Researcher: The target is a phosphoglycerate mutase family protein from Flavobacteriaceae, and the binder is a 71-residue minibinder.
Target sequence: MRTFLILMMGVLLMNCNTATPEIKDQTTTIYFIRHAEKDRSEPGEKNPSLTEKGLARAKRWSEIFKNITFNAIYSTDYTRTIETASPTAYTNNLDIIKYEPEELNTIEIFKKGYENVLVVGHSNTVPKLVNKLLKEDRYEDIEDNNNGNVYIVTLTNQEVVSVNLLTIK
Starting design: MEEEFEEVSKEFRRRAGNKSDEEREKLKKKLGEKALKKIAAKTDLTKDQRDYVYLLGYRRAERVEKELKAQ

Here is the predicted structure of the unmutated complex.
Amino acid sequence: MRTFLILMMGVLLMNCNTATPEIKDQTTTIYFIRHAEKDRSEPGEKNPSLTEKGLARAKRWSEIFKNITFNAIYSTDYTRTIETASPTAYTNNLDIIKYEPEELNTIEIFKKGYENVLVVGHSNTVPKLVNKLLKEDRYEDIEDNNNGNVYIVTLTNQEVVSVNLLTIK
Amino acid sequence: MEEEFEEVSKEFRRRAGNKSDEEREKLKKKLGEKALKKIAAKTDLTKDQRDYVYLLGYRRAERVEKELKAQ
């Protein structure tokens, strides 16, 4: 009985000595949204801005997120996605980090230890990014008339522990 | 900031009168810059915050322009 307890104490001490001292459970929540309503009045325009409705939705996102402190805000390099991110970036006192569609650097997000991250993208790329994190094809492309989805993905130690989809009208 | 954007609206309405589309575009940009300058004098802003404030001023003037064209 006592010999067994001494061995257990020795093992615990060795495990403590070999623990990675900078590693706590790292929890990151990533909020994925599509850009708000874009201007469709010029069919040949490849980089349209938001409509007034789109700007109102972008502002509404910042109000919805008002109780979240973001550590980083990512947007693709398009006028519509940057404008969608801008009110939330303003209230969080952050610059917007640009990323290539479908190429979000999640390794860098986890390395920096961010707790809350906003990612603004497109109807086809946002679900693909979420599915890549989930390691499954759960979500399809967002319908063209839907600008209200937010995918809330929570990861602990880089593994997904929760995913929720809300649609804000 | 809303006060600065209301001033953009009022100033564009006063000054847009007989101006061409090109002159109105210059005016919208100028008023966006003016609103940004006033707000940035009161608050430290990041680069992207400055761009957003400028956009809000520009789009406020553009809203007035659209109202005037619809009359």
How does the starting design sit?

Modeller: Its third helix lies along the target, with the loop before it and the binder's first residue helping. Binder Tyr52 packs on target Ser86, Pro87 and Tyr90, and Gln49 hydrogen-bonds to the backbone of Tyr90 and to Asn93. Further along, Arg59 and Arg63 form salt bridges with target Glu52. Arg59 also reaches the backbone of Leu50 and packs on Leu55, while binder Leu55 packs on Glu83. Binder Met1, Leu45 and Val53 rest on Tyr90, and Thr46 hydrogen-bonds to Asp95. Asp48 bonds to the backbone of Ile96 but sits close to Asp95, which has the same charge. All of this is computed, not measured: a structure prediction model supplies the poses, and its rating of each interface supplies the verdicts on binding.

Researcher: Trial 1 makes Asp48Asn and Leu55Trp, both on helix 3. Does the binder become less sticky toward the target?

Modeller: Yes, far less sticky, by prediction, so the template stays as it was. The model cannot settle on a pose, so any new contacts are unknown. Asn48 removes the charge facing target Asp95, yet that doesn't rescue the pair. Perhaps the bulky Trp55 fits poorly where Leu55 packed on Glu83, but the two changes can't be separated.

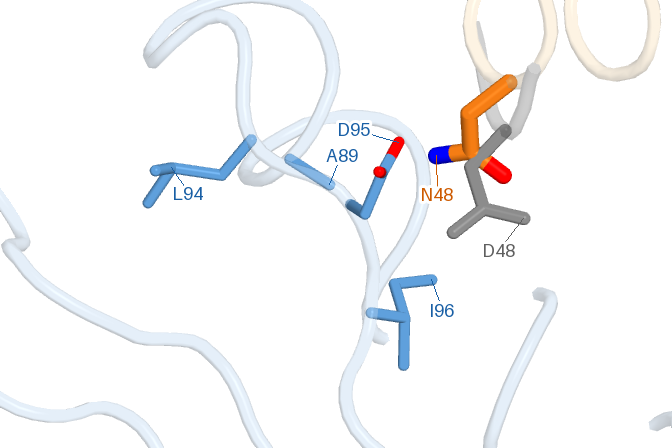
Asp48Asn, with the old side chain in gray, the new one in orange, and target Ala89, Leu94, Asp95 and Ile96 in blue. The close-ups each come from a single predicted structure, whose polar contacts are dashed; the text follows the consensus of the predictions, so the two can differ.

Researcher: Trial 2 changes three helix 3 residues: Gln49Met, Tyr52Arg and Arg63Tyr. Keep, cut, or indifferent?

Modeller: Cut; predicted binding worsens greatly, and the interface can no longer be placed with confidence. Gln49 was bonding to Tyr90's backbone and Asn93, Tyr52 was packing on Ser86, Pro87 and Tyr90, and Arg63 was pairing with Glu52. A likely factor is that Met49 can't replace glutamine's hydrogen bonds, though all three contacts are disturbed together.

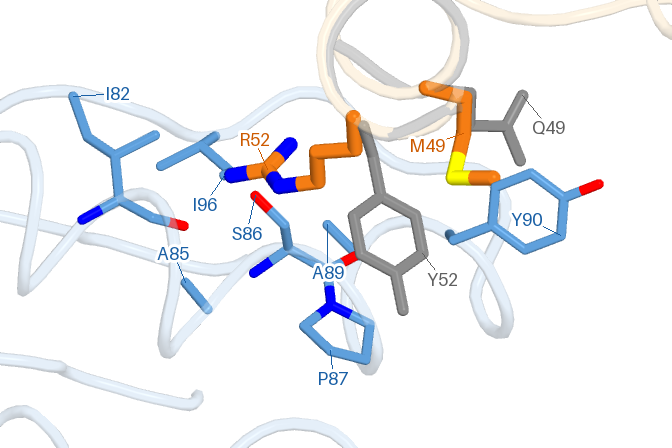
Gln49Met and Tyr52Arg laid onto the earlier design's pose, near target Ser86, Pro87, Ala89 and Tyr90.

Researcher: Trial 3 combines Asp48Thr, Tyr54Glu and Arg60Ala, all on helix 3. Should I prioritize it when choosing which binders to make?

Modeller: Yes, prioritize it; predicted binding rises, and all three changes enter the template. Thr48 now hydrogen-bonds to target Asp95 through both backbone and side chain, and packs on Ile96. Losing the like charge beside Asp95 probably helps. Positions 54 and 60 have no steady target contact before or after, but their share is untested. There are costs: Leu45 loosens from Tyr90 and Thr46 loses its bond to Asp95, while Arg63 gains packing on Glu52.

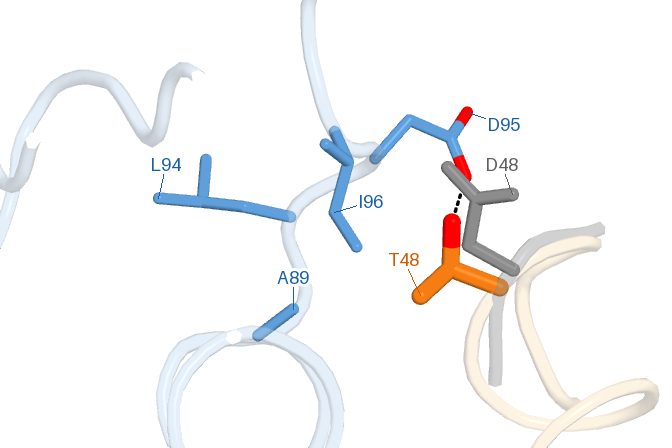
Asp48Thr beside target Ala89, Leu94, Asp95 and Ile96.

Researcher: Trial 4 makes Lys47Arg, Gln49Leu and Tyr52Met at the start of helix 3. Is it an improvement or a regression over the template?

Modeller: A large regression, by prediction, and the template holds. Lys47 only grazes target Asp95, and arginine keeps its positive charge. The other two replace busier residues: Gln49, bonded to Tyr90's backbone and Asn93, and Tyr52, packed against Ser86, Pro87 and Tyr90. Leu49 can't make those hydrogen bonds, which may be part of the loss; no reliable pose shows what replaces them.

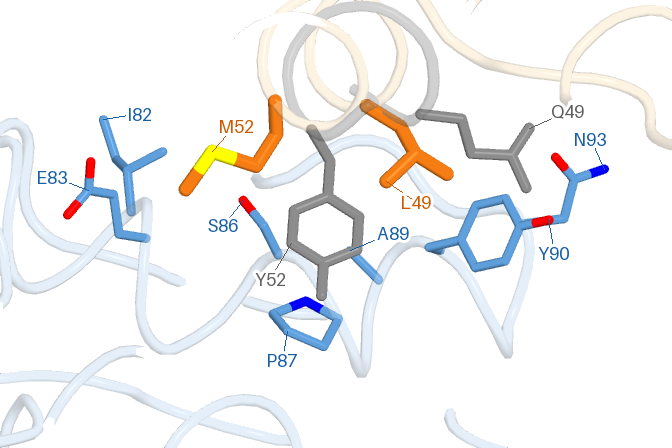
Gln49Leu and Tyr52Met near target Ser86, Pro87, Tyr90 and Asn93.

Researcher: Trial 5 moves away from helix 3, with Arg13Ala on helix 1 and Lys30Glu and Gly32Ala on helix 2. Does the binder become less sticky?

Modeller: No, it is predicted to become stickier, and the three changes join the template. None of these positions steadily touches the target, before or after, so the contacts don't explain the gain. Alanine generally suits a helix better than glycine, so a steadier binder is possible, but nothing here tests that.

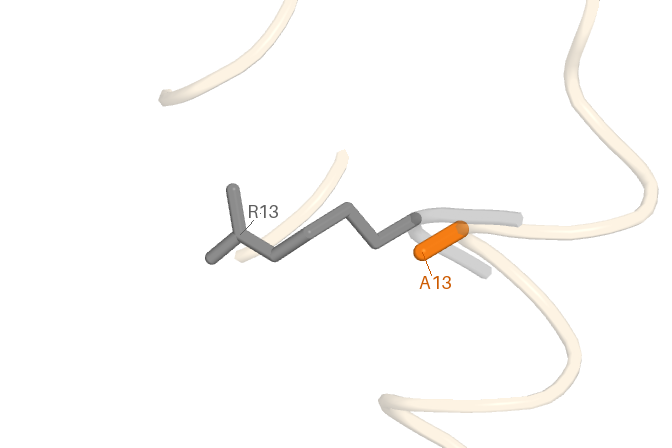
Arg13Ala, with no target residue close enough to be drawn.

Researcher: Trial 6 makes Thr46Tyr in the loop, plus Gln49Glu and Arg63Asn on helix 3. Keep, cut, or indifferent?

Modeller: Cut; the model expects much weaker binding and finds no dependable pose. Thr46 lies lightly against target Asn93, Leu94 and Asp95, so the larger losses are probably elsewhere. Arg63 packs on and pairs with Glu52, and Asn63 has no charge to offer it. Glu49 also puts a negative charge where neutral Gln49 was bonding to Tyr90's backbone and Asn93.

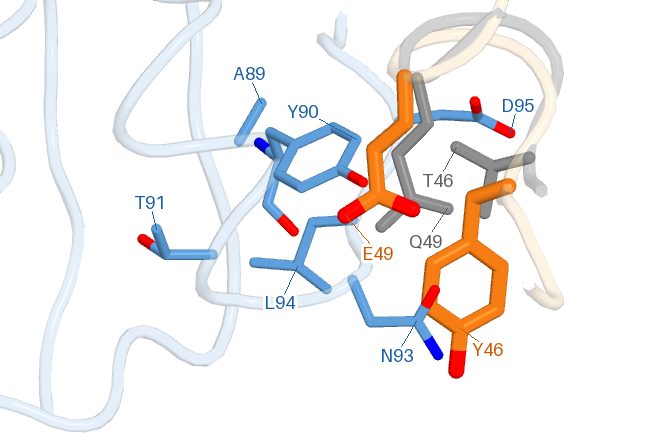
Thr46Tyr and Gln49Glu laid onto the earlier design's pose, near target Tyr90, Asn93, Leu94 and Asp95.

Researcher: Trial 7 makes Thr48Ile, Tyr52Ile and Arg59Tyr along helix 3. Should I prioritize it?

Modeller: No, deprioritize it; predicted binding falls steeply. In the template, Thr48 bonds to Asp95 and the backbone of Ile96, Tyr52 packs on Ser86, Pro87 and Tyr90, and Arg59 pairs with target Glu52 while bonding to Leu50's backbone. Tyr59 lacks the positive charge for that pairing, a plausible part of the loss. The new arrangement can't be read.

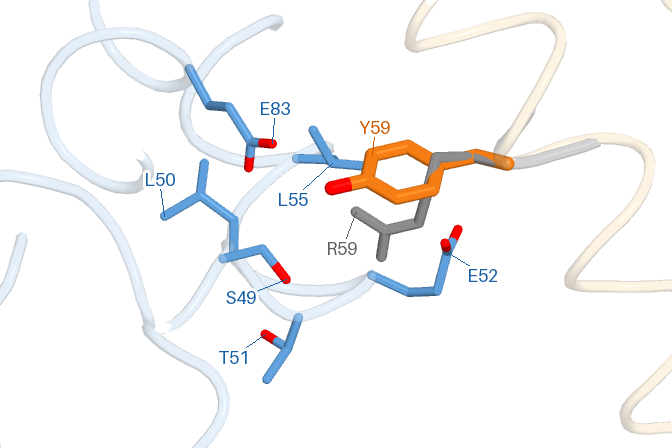
Arg59Tyr laid onto the earlier design's pose, near target Leu50, Thr51, Glu52 and Leu55.

Researcher: Trial 8 makes Lys37Glu and Ile39Val on helix 2. Improvement or regression over the template?

Modeller: Neither; it is predicted to perform on par, and the template is kept. Neither original residue has a steady target contact. Glu37 makes none either, and Val39 just grazes Tyr90. With so little changed at the interface, a flat result is unsurprising.

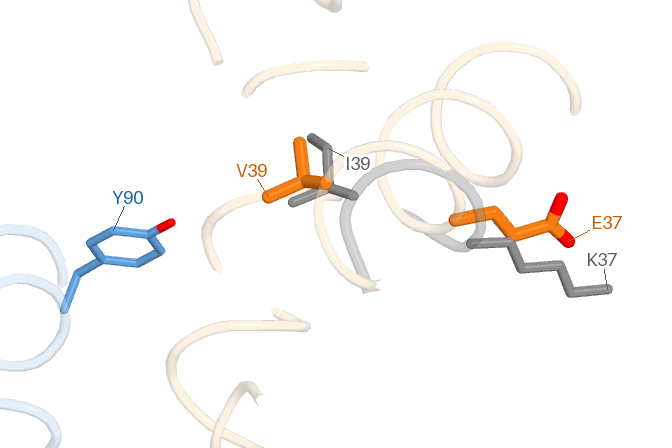
Lys37Glu and Ile39Val, with target Tyr90.

Researcher: Trial 9 makes Tyr52Phe and Arg59Phe on helix 3. Is the binder less sticky now?

Modeller: Yes, much less sticky in the model's estimate, with no trustworthy pose. Phe52 keeps the aromatic ring that packs on Ser86, Pro87 and Tyr90, losing only the hydroxyl. Phe59 is the more drastic swap: it has no charge for Glu52, which probably matters. The trial doesn't show whether Phe52 alone would be tolerated.

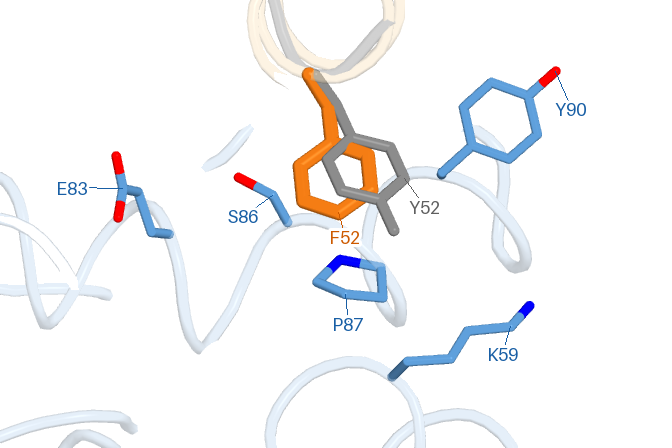
Tyr52Phe laid onto the earlier design's pose, near target Glu83, Ser86, Pro87 and Tyr90.

Researcher: Trial 10 makes Thr48Gln and Tyr52Ile. Keep, cut, or indifferent?

Modeller: Cut; binding is predicted to worsen a great deal. Gln48 is still polar, but it is longer than the threonine that bonds to Asp95 and Ile96. Ile52 has no aromatic ring to lay against Ser86, Pro87 and Tyr90, which may hurt more. The pose is too uncertain to apportion the blame.

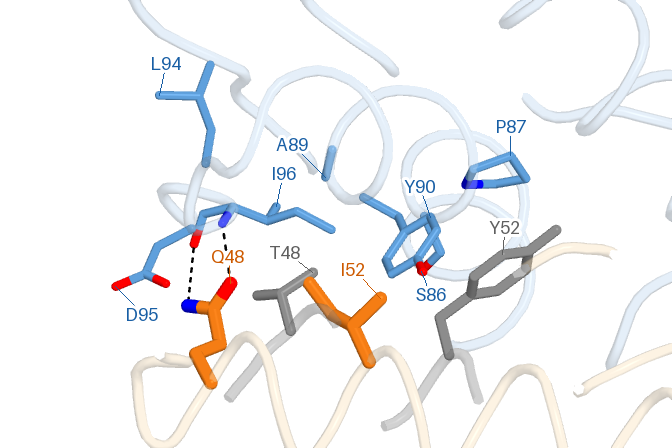
Thr48Gln and Tyr52Ile near target Ser86, Tyr90, Asp95 and Ile96.

Researcher: Trial 11 makes Val53Thr, Leu55Tyr and Arg63Asp on helix 3. Should I prioritize it?

Modeller: No, leave it low on the list; predicted binding drops sharply. Val53 packs on Tyr90, binder Leu55 on Glu83, and Arg63 pairs with Glu52. Asp63 would turn that attraction into a meeting of like charges, a likely contributor. Thr53 and Tyr55 can't be judged separately.

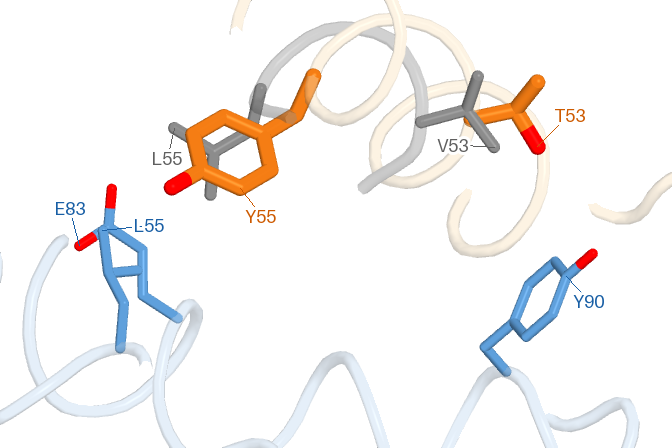
Val53Thr and Leu55Tyr near target Leu55, Glu83 and Tyr90.

Researcher: Trial 12 makes Arg14Glu on helix 1, Leu45Tyr in the loop and Lys47Glu on helix 3. Improvement or regression?

Modeller: Neither, by prediction; it matches the template, which stays. Yet the contacts look richer. Tyr45 packs on and hydrogen-bonds to target Tyr90, where Leu45 only brushed it, and Glu47 gains a backbone hydrogen bond to Asp95. Position 14 touches nothing steadily. The contacts don't explain why these additions bring no gain.

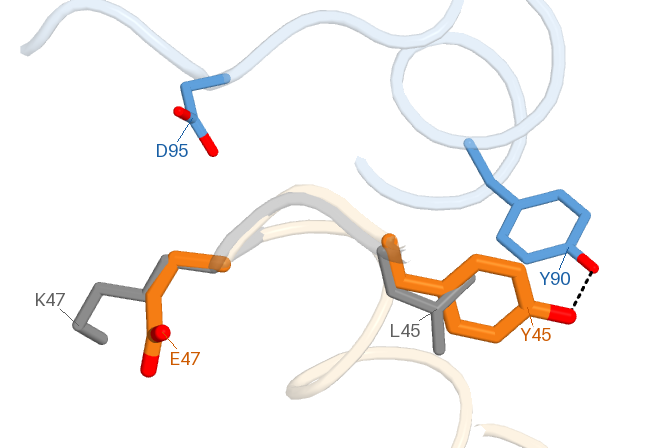
Leu45Tyr and Lys47Glu near target Tyr90 and Asp95.

Researcher: Trial 13 makes Gln49Leu and Tyr52Glu. Does the binder become less sticky?

Modeller: Yes, markedly less sticky, the model predicts. Leu49 can't hydrogen-bond to Tyr90's backbone or Asn93 as Gln49 does, and Glu52 swaps an aromatic ring for a charge beside Ser86, Pro87 and Tyr90. Either could plausibly do harm; no firm pose separates them.

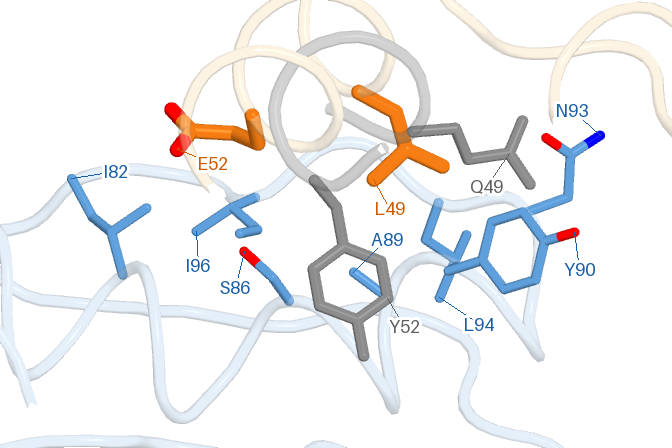
Gln49Leu and Tyr52Glu near target Ser86, Ala89, Tyr90 and Asn93.

Researcher: Trial 14 makes Tyr52Phe and Leu55Phe. Keep, cut, or indifferent?

Modeller: Cut; predicted binding is far worse. Both new residues are hydrophobic, and Phe52 keeps its ring, so the old contacts, Tyr52 on Ser86, Pro87 and Tyr90 and binder Leu55 on Glu83, don't fully explain the size of the fall. Phe55 may be too large for its place, but that is only a guess.

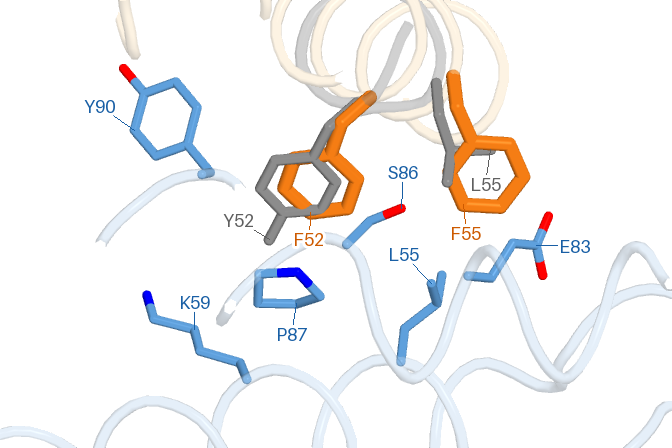
Tyr52Phe and Leu55Phe near target Leu55, Glu83, Pro87 and Tyr90.

Researcher: Trial 15 makes Met1Arg at the start of the chain, with Arg59Ala and Arg63Pro on helix 3. Should I prioritize it?

Modeller: No, pass over it; predicted binding falls heavily. Met1 loses its hydrophobic packing on Tyr90, and both arginines that pair with target Glu52 disappear. Losing both positive charges is the likeliest reason, although proline can also disrupt a helix.

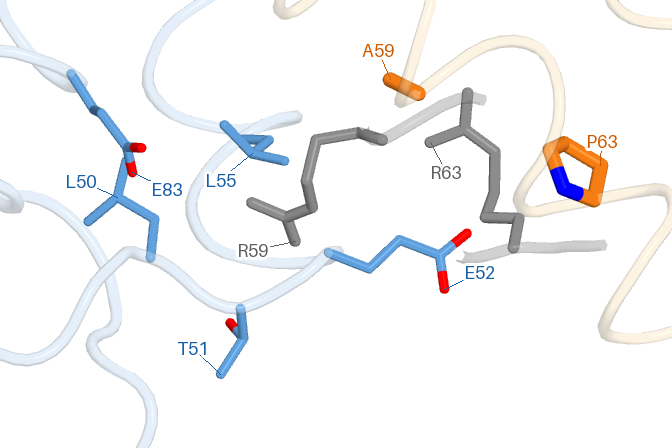
Arg59Ala and Arg63Pro near target Leu50, Glu52, Leu55 and Glu83.

Researcher: Trial 16 makes Thr48Leu and Tyr52Phe. Improvement or regression over the template?

Modeller: A severe regression, by prediction. Leu48 has no hydroxyl to bond with Asp95 or the backbone of Ile96, a reasonable partial explanation. Phe52 again comes with a partner, so its own effect stays hidden.

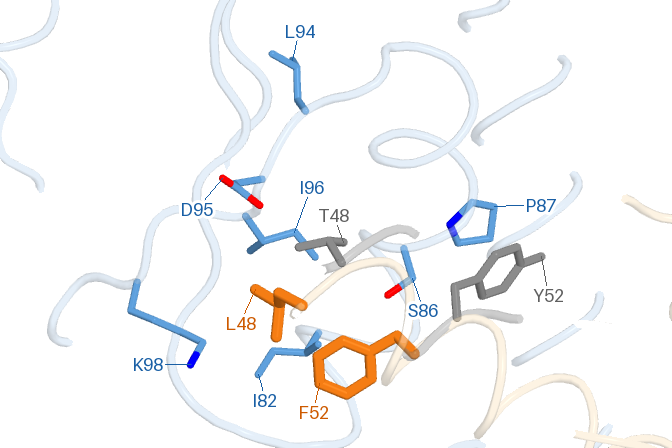
Thr48Leu and Tyr52Phe near target Ser86, Pro87, Asp95 and Ile96.

Researcher: Trial 17 makes Thr48Val, Leu55Lys and Arg59Tyr. Is the binder less sticky?

Modeller: Yes, far less sticky, as modelled. Val48 is close to threonine in size but lacks the hydroxyl, and Tyr59 lacks the charge that pairs with Glu52. Those losses probably add up. Lys55, opposite Glu83, doesn't compensate for them.

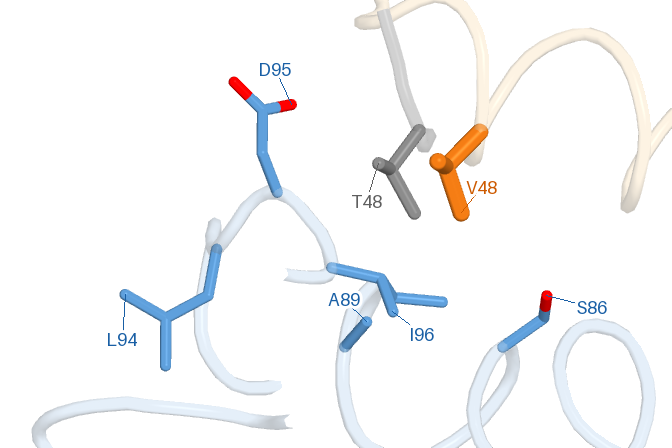
Thr48Val near target Ser86, Ala89, Asp95 and Ile96.

Researcher: Trial 18 makes Asp44Pro and Leu45Met in the loop before helix 3. Keep, cut, or indifferent?

Modeller: Keep; predicted binding improves, and both changes enter the template. Met45 packs on target Tyr90, where Leu45 barely reached it, and its long, flexible, hydrophobic side chain suits that aromatic surface. Pro44 makes no steady contact, but it could still help by stiffening the loop, so the credit remains shared.

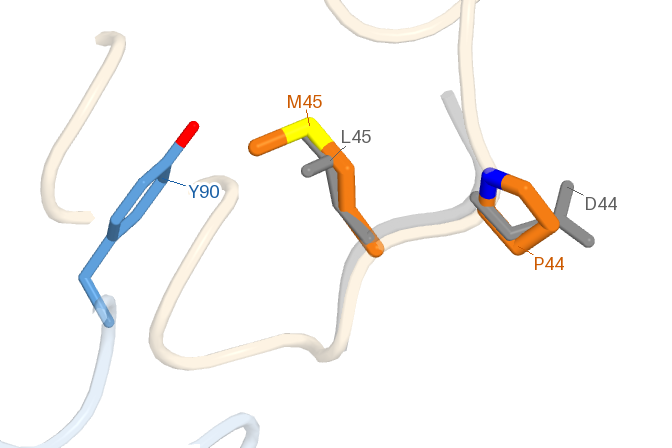
Asp44Pro and Leu45Met, with target Tyr90.

Researcher: Which design is best overall?

Modeller: The template after trial 18, predicted to bind far better than the starting design.
Final design: MEEEFEEVSKEFARRAGNKSDEEREKLKKELAEKALKKIAAKTPMTKTQRDYVELLGYRAAERVEKELKAQ

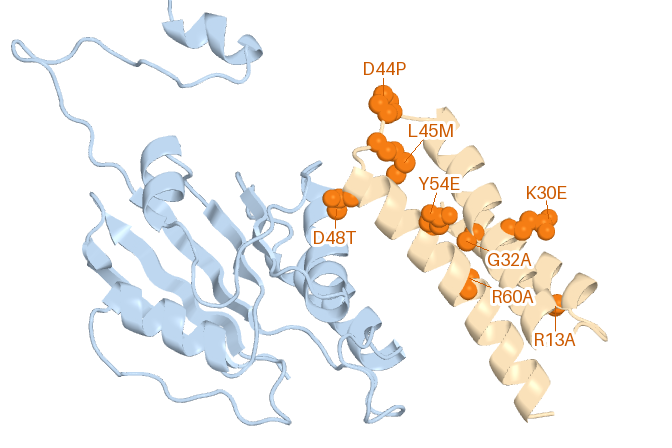
The whole final complex, with the target in pale blue, the binder in pale orange, and side chains that differ from the start as orange spheres.

Researcher: What does this target want from a binder?

Modeller: The predictions favor a helix that keeps Gln49, Tyr52, Arg59 and Arg63. Gln49 supplies hydrogen bonds at Tyr90 and Asn93, Tyr52 an aromatic face for Ser86, Pro87 and Tyr90, and the two arginines positive charge for Glu52. Every trial replacing any of them falls far, though always with other changes alongside, so no single residue is proven essential. Even phenylalanine at 52 has only been seen in company.

At 48, a small side chain with a hydroxyl looks best beside Asp95 and Ile96; Asn, Gln, Ile, Leu and Val all appear in failing combinations. At 55, leucine is the safe choice, since Trp, Tyr, Phe and Lys fare no better. Around Tyr90, hydrophobic residues suit positions 1, 45 and 53, with methionine at 45 the favored pick.

Avoid stripping positive charge from the Glu52 side or hydrogen bonds from the Tyr90 to Ile96 stretch. Positions away from the interface are freer to vary, and can matter for reasons the contacts don't show.